# Mutations in a nanobody directed at a DUF559 protein

The starting design is a 114-residue nanobody set against a helix of its target, a DUF559 domain-containing protein from Actinomycetes. All structures and outcomes here are computed predictions, and none comes from an experiment.

Target sequence: MALENEKYVLDLCDEVLGQPARRQHRFDGLLGDPSPKTGRQVKLPVDAYWPDLKLIVEFYERQHSESVKHFDKPDVMTVSGVHRGIQRAIYDQRRFDYAKEHGLTVIAIEMKEFTVVKKKIVPNDTSDIKIVKKHLAAFLK

Starting nanobody, numbered sequentially: QVQLVESGGGLVQAGGSLRLSCAASGSIFSINVVGWYRQAPGKQRELVAAISGDGDKYYADSVKGRFTLSRDNAKNTVYLQMNSLKPEDTAVYYCNVLGRGGYWGQGTQVTVSS

Predicted complex (target, then binder):
Amino acid sequence: MALENEKYVLDLCDEVLGQPARRQHRFDGLLGDPSPKTGRQVKLPVDAYWPDLKLIVEFYERQHSESVKHFDKPDVMTVSGVHRGIQRAIYDQRRFDYAKEHGLTVIAIEMKEFTVVKKKIVPNDTSDIKIVKKHLAAFLK
Amino acid sequence: QVQLVESGGGLVQAGGSLRLSCAASGSIFSINVVGWYRQAPGKQRELVAAISGDGDKYYADSVKGRFTLSRDNAKNTVYLQMNSLKPEDTAVYYCNVLGRGGYWGQGTQVTVSS
């Protein structure tokens, strides 16, 4: 479900930019918190990265950051010992901070900007491309 | 578009209390995570506390039990109640919506004298 929406939006970004991103890219210096059990840190992925453009696009799915009552367990602590929604936001901000430090741009595109029915984007190529172009305006030639 | 304004800082003796406010120009707190960060001179900005749209809260170990977050959605304001203040809490405090960009306001200065 979430991967289908993300793929749709990021595929539009590739089309608008005229080149494919590196999906789920991991930067060496962009790390999650250490595991309380092992002390290990994992590299945080970004959803899409265009190296030539110094551009990162993140797709924010509102329901992805919120509990789903029927399928989620009660507030399960993450590896970092914080609630899932807060951990996501901390890591999202860490991506912005990392990008600023390294001369990269992060653009966040939210699912709520599209027409959504039953947690799925209803494709409308004309309007959806306009949404994506508005976000990516500085990178279009 | 939406701006956040910090207020409520000041000079206080160790053991004292301050209440910081983070006011928004629009209704953004019910669907976003708002964080309080602080930065002391010569140090990196650090996350102190955060509150989610669902009301979940996070506190850094250095402030647990002393700082309390609350939110008033009708006033578009998040509060940070700081009790039992220590000189080590001296910093400029910033609020921000996490994951929305790298723009930071002027912050509000908190100075704790020994």
């Amino acid at each position: 479900m979430a991967l289908e929406n993300e793929k749709y939006v990021l595929d539009l970004c590739d089309e608008v930019l005229g080149q494919p991103a590196r999906r789920q890219h991991r930067f060496d210096g962009l790390l999650g918190d250490p595991s309380p059990k092992t002390g290990r840190q994992v590299k945080l992925p970004v959803d899409a990265y265009w190296p030539d453009l110094k551009l990162i696009v993140e797709f924010y799915e509102r329901q992805h950051s919120e509990s789903v009552k029927h399928f989620d367990k009660p507030d399960v602590m993450t590896v970092s010992g914080v609630h899932r929604g807060i951990q996501r936001a901390i890591y999202d901000q860490r991506r912005f901070d990392y990008a600023k430090e390294h001369g990269l741009t992060v653009i966040a595109i939210e699912m709520k900007e599209f027409t959504v029915v039953k947690k799925k984007i209803v494709p409308n190529d004309t309007s959806d491309i306009k949404i994506v172009k508005k976000h990516l305006a500085a990178f279009l030639k | 578009q939406v701006q956040l304004v910090e207020s409520g800082g000041g000079l206080v003796q160790a053991g004292g209390s301050l209440r910081l406010s983070c006011a928004a120009s629009g209704s953004i707190f019910s669907i976003n995570v708002v964080g309080w960060y602080r930065q002391a001179p010569g140090k990196q900005r650090e996350l102190v506390a955060a509150i989610s749209g669902d009301g979940d809260k996070y506190y850094a170990d250095s402030v647990k039990g002393r700082f309390t977050l609350s939110r008033d959605n009708a006033k578009n304001t998040v509060y940070l109640q700081m009790n039992s203040l220590k000189p080590e809490d001296t910093a400029v405090y910033y609020c921000n919506v996490l994951g929305r960009g790298g723009y930071w306001g002027q912050g509000t200065q908190v100075t704790v004298s020994s």

The nanobody's Val33, Leu47, Ser52 and Leu98 cover a hydrophobic patch formed by target Ile86, Ala89 and Ile90, while CDR2 residues Asp56 and Tyr58 reach target His83 and Val82. In CDR3, backbone hydrogen bonds link Gly99 to target Tyr60 and Gln93, Gly101 to Gln93, and Gly102 to Lys100. Binder Arg100 forms a salt bridge with target Glu110. Each candidate is built from, and compared with, the best design so far, called the incumbent.

## D56G+G99S

D56G+G99S is predicted to weaken binding greatly. Gly56 only grazes target His83, against which the aspartate rested. Ser99 keeps the backbone bonds and adds a hydrogen bond to target Asp92, and binder Asp54 gains bonds to target Ser67 and His83. The contacts do not readily explain so large a loss.

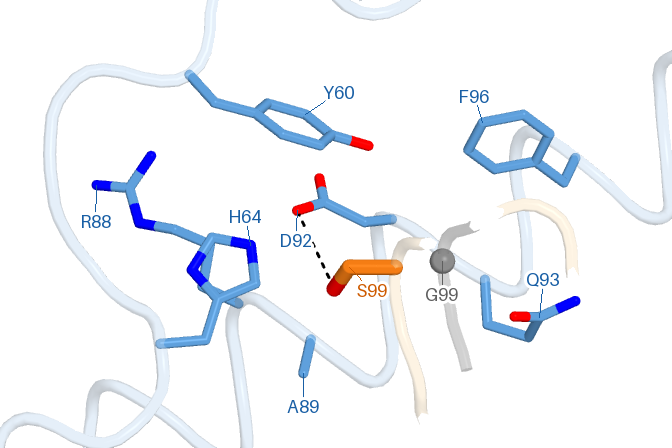
G99S near target Tyr60, Asp92 and Gln93, with the old side chain in gray, the new in orange and target residues in blue. Dashes in these pictures mark polar contacts in a single prediction; only those that persist from model to model count as bonds in the text.

## I31E+S52N

With I31E+S52N, predicted affinity increases. Ile31 in CDR1 hardly reached the target, whereas Glu31 lies against target Gln63 and forms a salt bridge with Lys112. Asn52 keeps the contact with target Ile86 and adds Ser65. The pose shifts, and binder Gly101 loses its bond to Gln93. Charge pairing plausibly contributes, although neither mutation is tested alone. Both are carried forward.

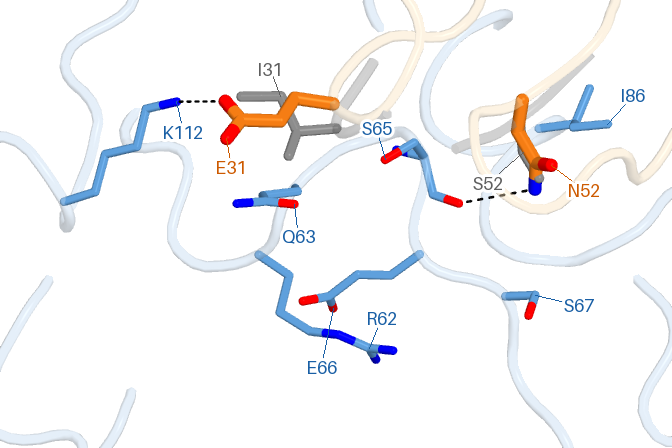
I31E+S52N with target Gln63, Ser65, Ile86 and Lys112.

## N52S+G99M

N52S+G99M is predicted to be very damaging, and no reliable pose emerges. Ser52 merely restores the starting residue, so suspicion falls on Met99, which puts a long side chain where the CDR3 backbone approaches target Tyr60 and Gln93.

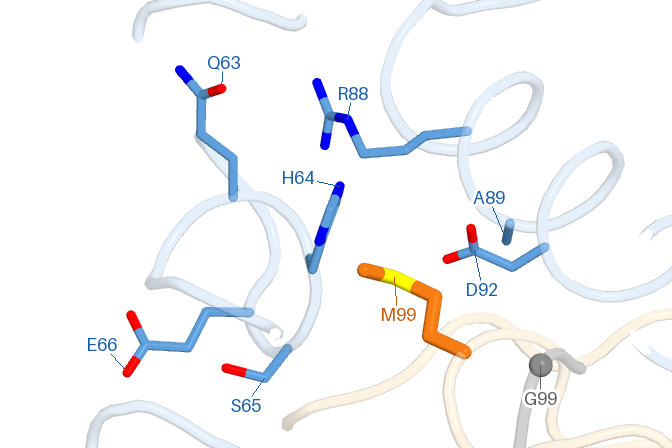
G99M near target His64, Ala89 and Asp92.

## G55D+G102P

G55D+G102P is predicted to strengthen binding. Neither glycine holds a persistent contact in the incumbent, and Asp55 makes none either. Pro102, however, sits against target Phe96 and Lys100. Binder Gly101 regains its bond to Gln93 and framework Trp104 meets the same residue, while Tyr58 loosens from target Ile86. Proline probably supplies a nonpolar surface and stiffens the loop. This candidate becomes the incumbent.

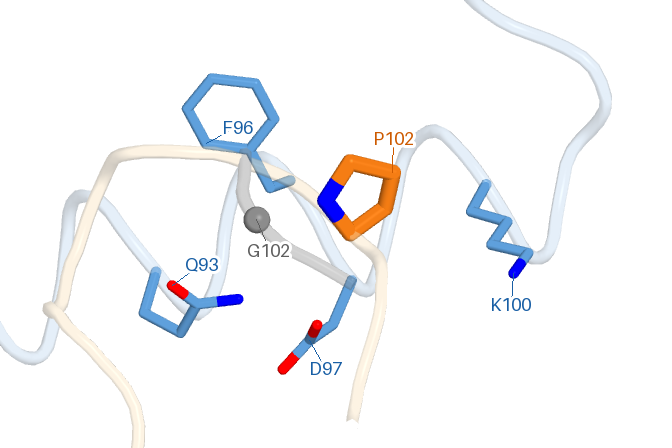
G102P beside target Phe96 and Lys100, with the old binder superimposed on the new pose.

## L98Q+P102E

Predicted affinity decreases sharply with L98Q+P102E, and the nanobody can no longer be placed with confidence. Leu98 covered target Ala89, Ile90 and Gln93, and Pro102 covered Phe96 and Lys100. Polar replacements probably suit these largely nonpolar surfaces poorly, though the loss cannot be divided between them.

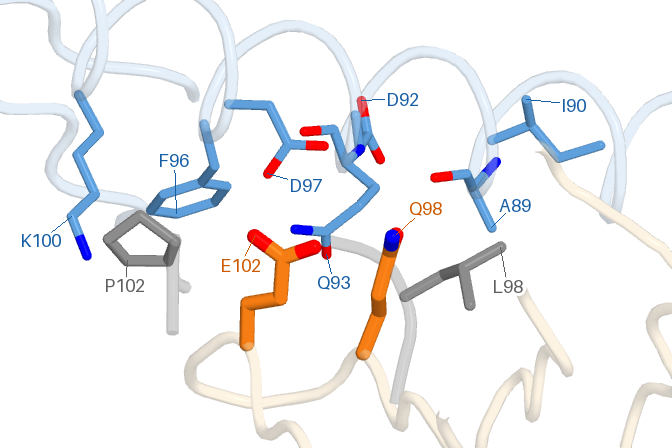
L98Q+P102E superimposed on the earlier pose, near target Ala89, Ile90, Phe96 and Lys100.

## F29L+P102G

F29L+P102G is predicted to be harmful. Binder position 29 has no lasting target contact with either side chain. Gly102 gives up the proline's contacts, and binder Gly101 and Trp104 both release target Gln93. This reversal of the earlier gains supports the inference that proline organizes CDR3, though an internal effect of Leu29 remains possible.

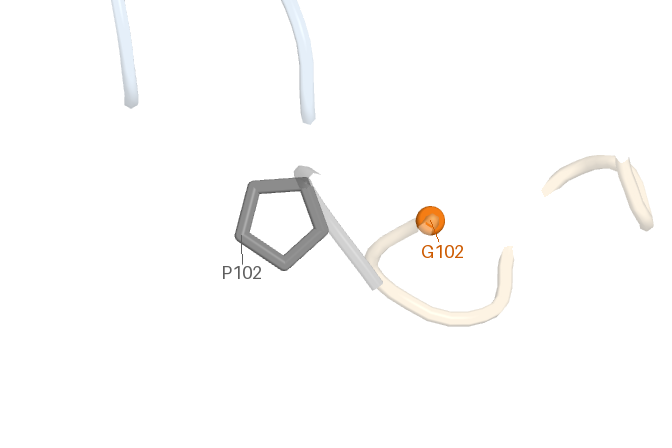
P102G with the old binder superimposed on the new pose and no target residue near enough to draw.

## G101L+Y103R

G101L+Y103R is predicted to weaken binding severely and yields no dependable pose. Leu101 replaces a glycine whose backbone bonded to target Gln93, and may disfavor that loop shape. Arg103 brings a positive charge to where tyrosine lay against target Lys100, which could add repulsion.

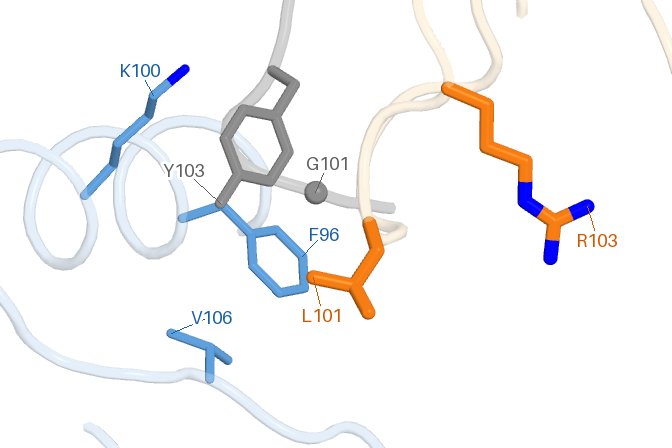
G101L+Y103R near target Phe96, Lys100 and Val106.

## V97I+G101Y

For V97I+G101Y, predicted affinity decreases steeply. Ile97 skims target Gln93 just as valine did. Tyr101 loses the backbone bond to Gln93 and only brushes Phe96, and binder Pro102 leaves target Lys100. The aromatic ring appears to disturb the loop without finding a useful surface.

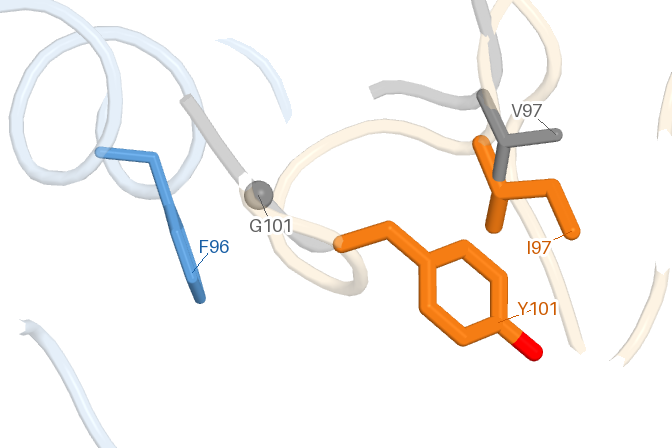
V97I+G101Y with target Phe96.

## Y58F+G99S

Y58F+G99S is predicted to be strongly damaging. Phe58 stays as marginal to target Ile86 and Ile90 as the tyrosine. Ser99 presses against target Tyr60 and Asp92 and keeps the backbone bond to Gln93, but loses the one to Tyr60. Both candidates with Ser99 fare badly, suggesting that even a small side chain fits poorly here.

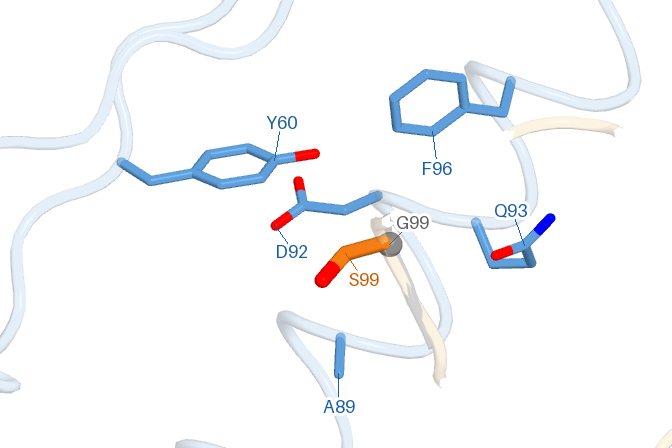
G99S among target Tyr60, Asp92 and Gln93.

## R100G+G101N

R100G+G101N is predicted to weaken binding markedly. Arg100 engages target Glu110 only loosely in this incumbent, and glycine removes that contact. Asn101 loses the bond to target Gln93, while binder Pro102 and Trp104 also let go of the helix. The spread of these losses suggests a change in the shape of CDR3.

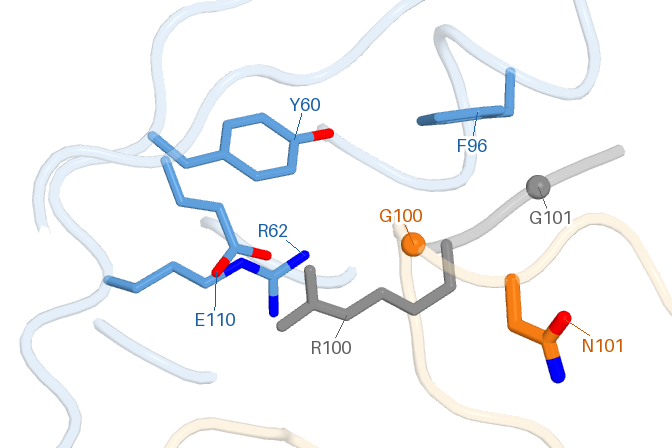
R100G+G101N near target Tyr60, Phe96 and Glu110.

## V33P+Y58N

Predicted affinity decreases with V33P+Y58N. Pro33 retains target Ala89 but loses the valine's contact with Ile86. Asn58 sits more closely on target Val82 and Ile86 than the tyrosine did. The likelier cost is therefore the proline, which covers less of the patch and may distort the binder's backbone.

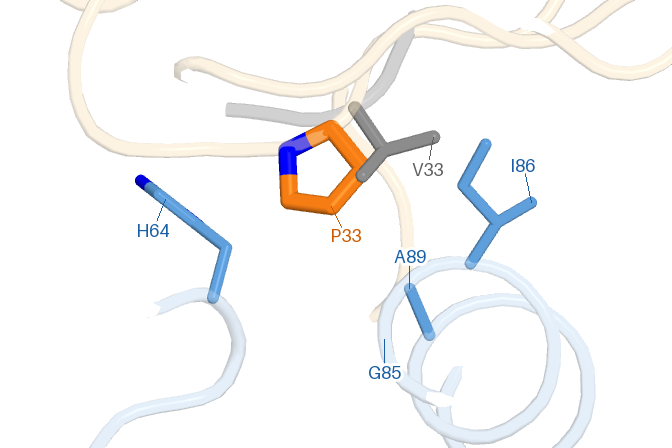
V33P near target Gly85, Ile86 and Ala89.

## Y58G+Y103F

Y58G+Y103F is predicted to be harmless but brings no clear gain, so the incumbent stays. Gly58, like the tyrosine, is only in light contact with the target. Phe103 drops the contact with target Lys100, while binder Trp104 picks up Asp97. Neither tyrosine appears essential.

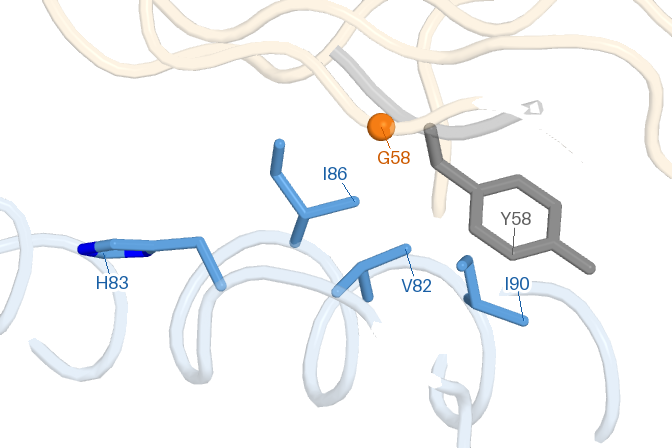
Y58G near target Val82, Ile86 and Ile90.

## K57L+G99K

K57L+G99K is predicted to be highly damaging, leaving no credible pose. Binder Lys57 was peripheral to target Ile86, whereas Gly99 bonded to Tyr60 and Gln93. Lys99 might seem a partner for nearby target Asp92, but lack of room probably outweighs any attraction.

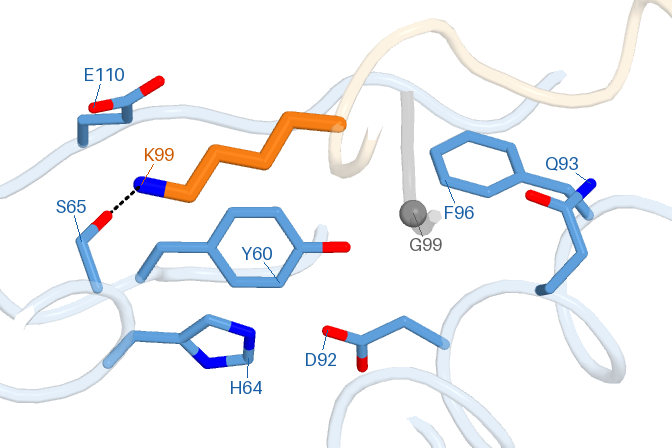
G99K near target Tyr60, Asp92, Gln93 and Glu110.

## D56W+Y58Q

D56W+Y58Q is predicted to be advantageous. Both old CDR2 residues made only glancing contact in the incumbent. Trp56 now lies against target His83 and Ile86, Gln58 meets Val82 and Ile86, and binder Trp104 gains target Asp97. The broad indole and the glutamine's methylene groups plausibly bury more of this nonpolar surface. The pair is carried forward.

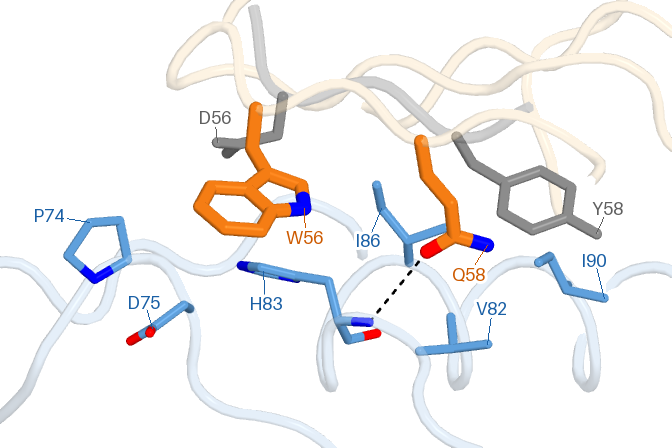
D56W+Y58Q with target Val82, His83 and Ile86.

## L98Y+R100L

With L98Y+R100L, predicted affinity decreases drastically and no trustworthy pose remains. Tyrosine may be too large for the place Leu98 fills against target Ala89, Ile90 and Gln93. Leu100 cannot form the salt bridge that arginine makes with target Glu110 in the current incumbent. Either change could be responsible.

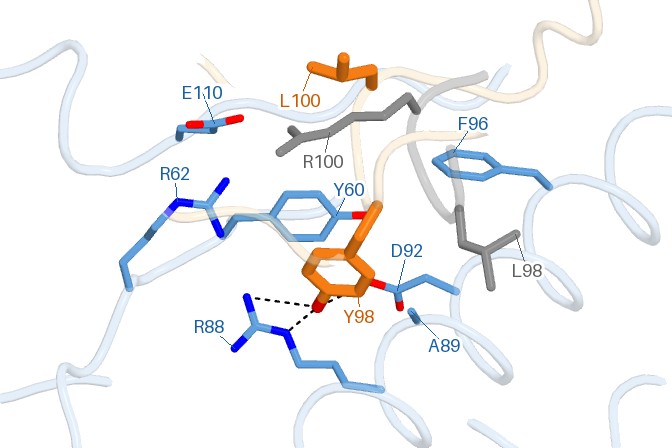
L98Y+R100L near target Ala89, Asp92 and Glu110.

## N52Y+G53A

N52Y+G53A is predicted to be very harmful, again without a well-defined pose. Tyrosine may crowd target Ile86, against which the compact Asn52 rests. Binder Gly53 has no regular target contact, so any cost of alanine would more likely come from straining the CDR2 turn.

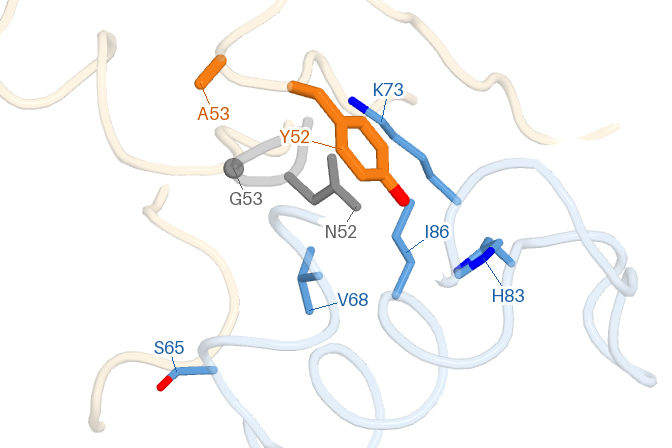
N52Y+G53A near target Ser65, His83 and Ile86.

## The resulting design

The best design carries I31E+S52N+G55D+D56W+Y58Q+G102P. It is predicted to bind far more strongly than the starting nanobody, through a confidently modelled interface.

Final sequence: QVQLVESGGGLVQAGGSLRLSCAASGSIFSENVVGWYRQAPGKQRELVAAINGDDWKQYADSVKGRFTLSRDNAKNTVYLQMNSLKPEDTAVYYCNVLGRGPYWGQGTQVTVSS

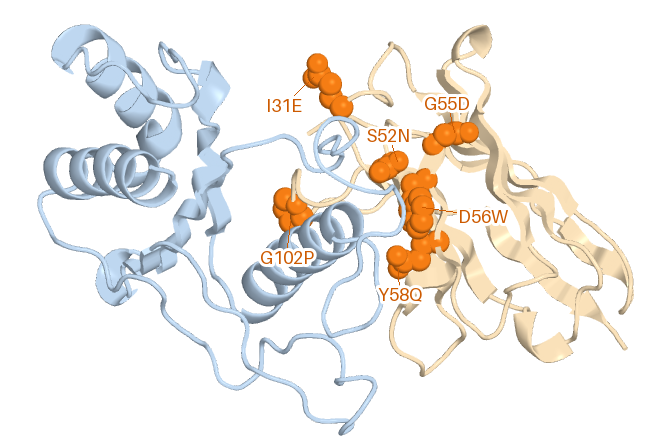
The final complex, with the target in pale blue, the binder in pale orange and side chains that differ from the start as orange spheres.

## What the predictions favor

Because mutations come in pairs, preferences at single positions are inferences. The predictions favor nonpolar cover of target Ile86, Ala89 and Ile90 by binder Val33, Leu47, Ala50 and Leu98, with a compact Asn52 alongside. Trp56 and Gln58 extend that cover to target His83 and Val82, although position 58 does not seem to need a large side chain.

In CDR3, they favor glycine at 99 and 101, with backbone bonds to target Tyr60 and Gln93, followed by Pro102 against Phe96 and Lys100. Framework Trp104 rests on target Gln93 and hydrogen-bonds to Asp97. Elsewhere, binder Glu31 pairs with target Lys112, Arg100 with Glu110, and Asp54 with Ser67.

The clearest thing to avoid is a side chain at binder position 99 or 101, since every candidate with one fares much worse in the predictions. More tentatively, they disfavor polar or bulkier residues at 98, an aromatic at 52, proline at 33, and the loss of Arg100 or Pro102.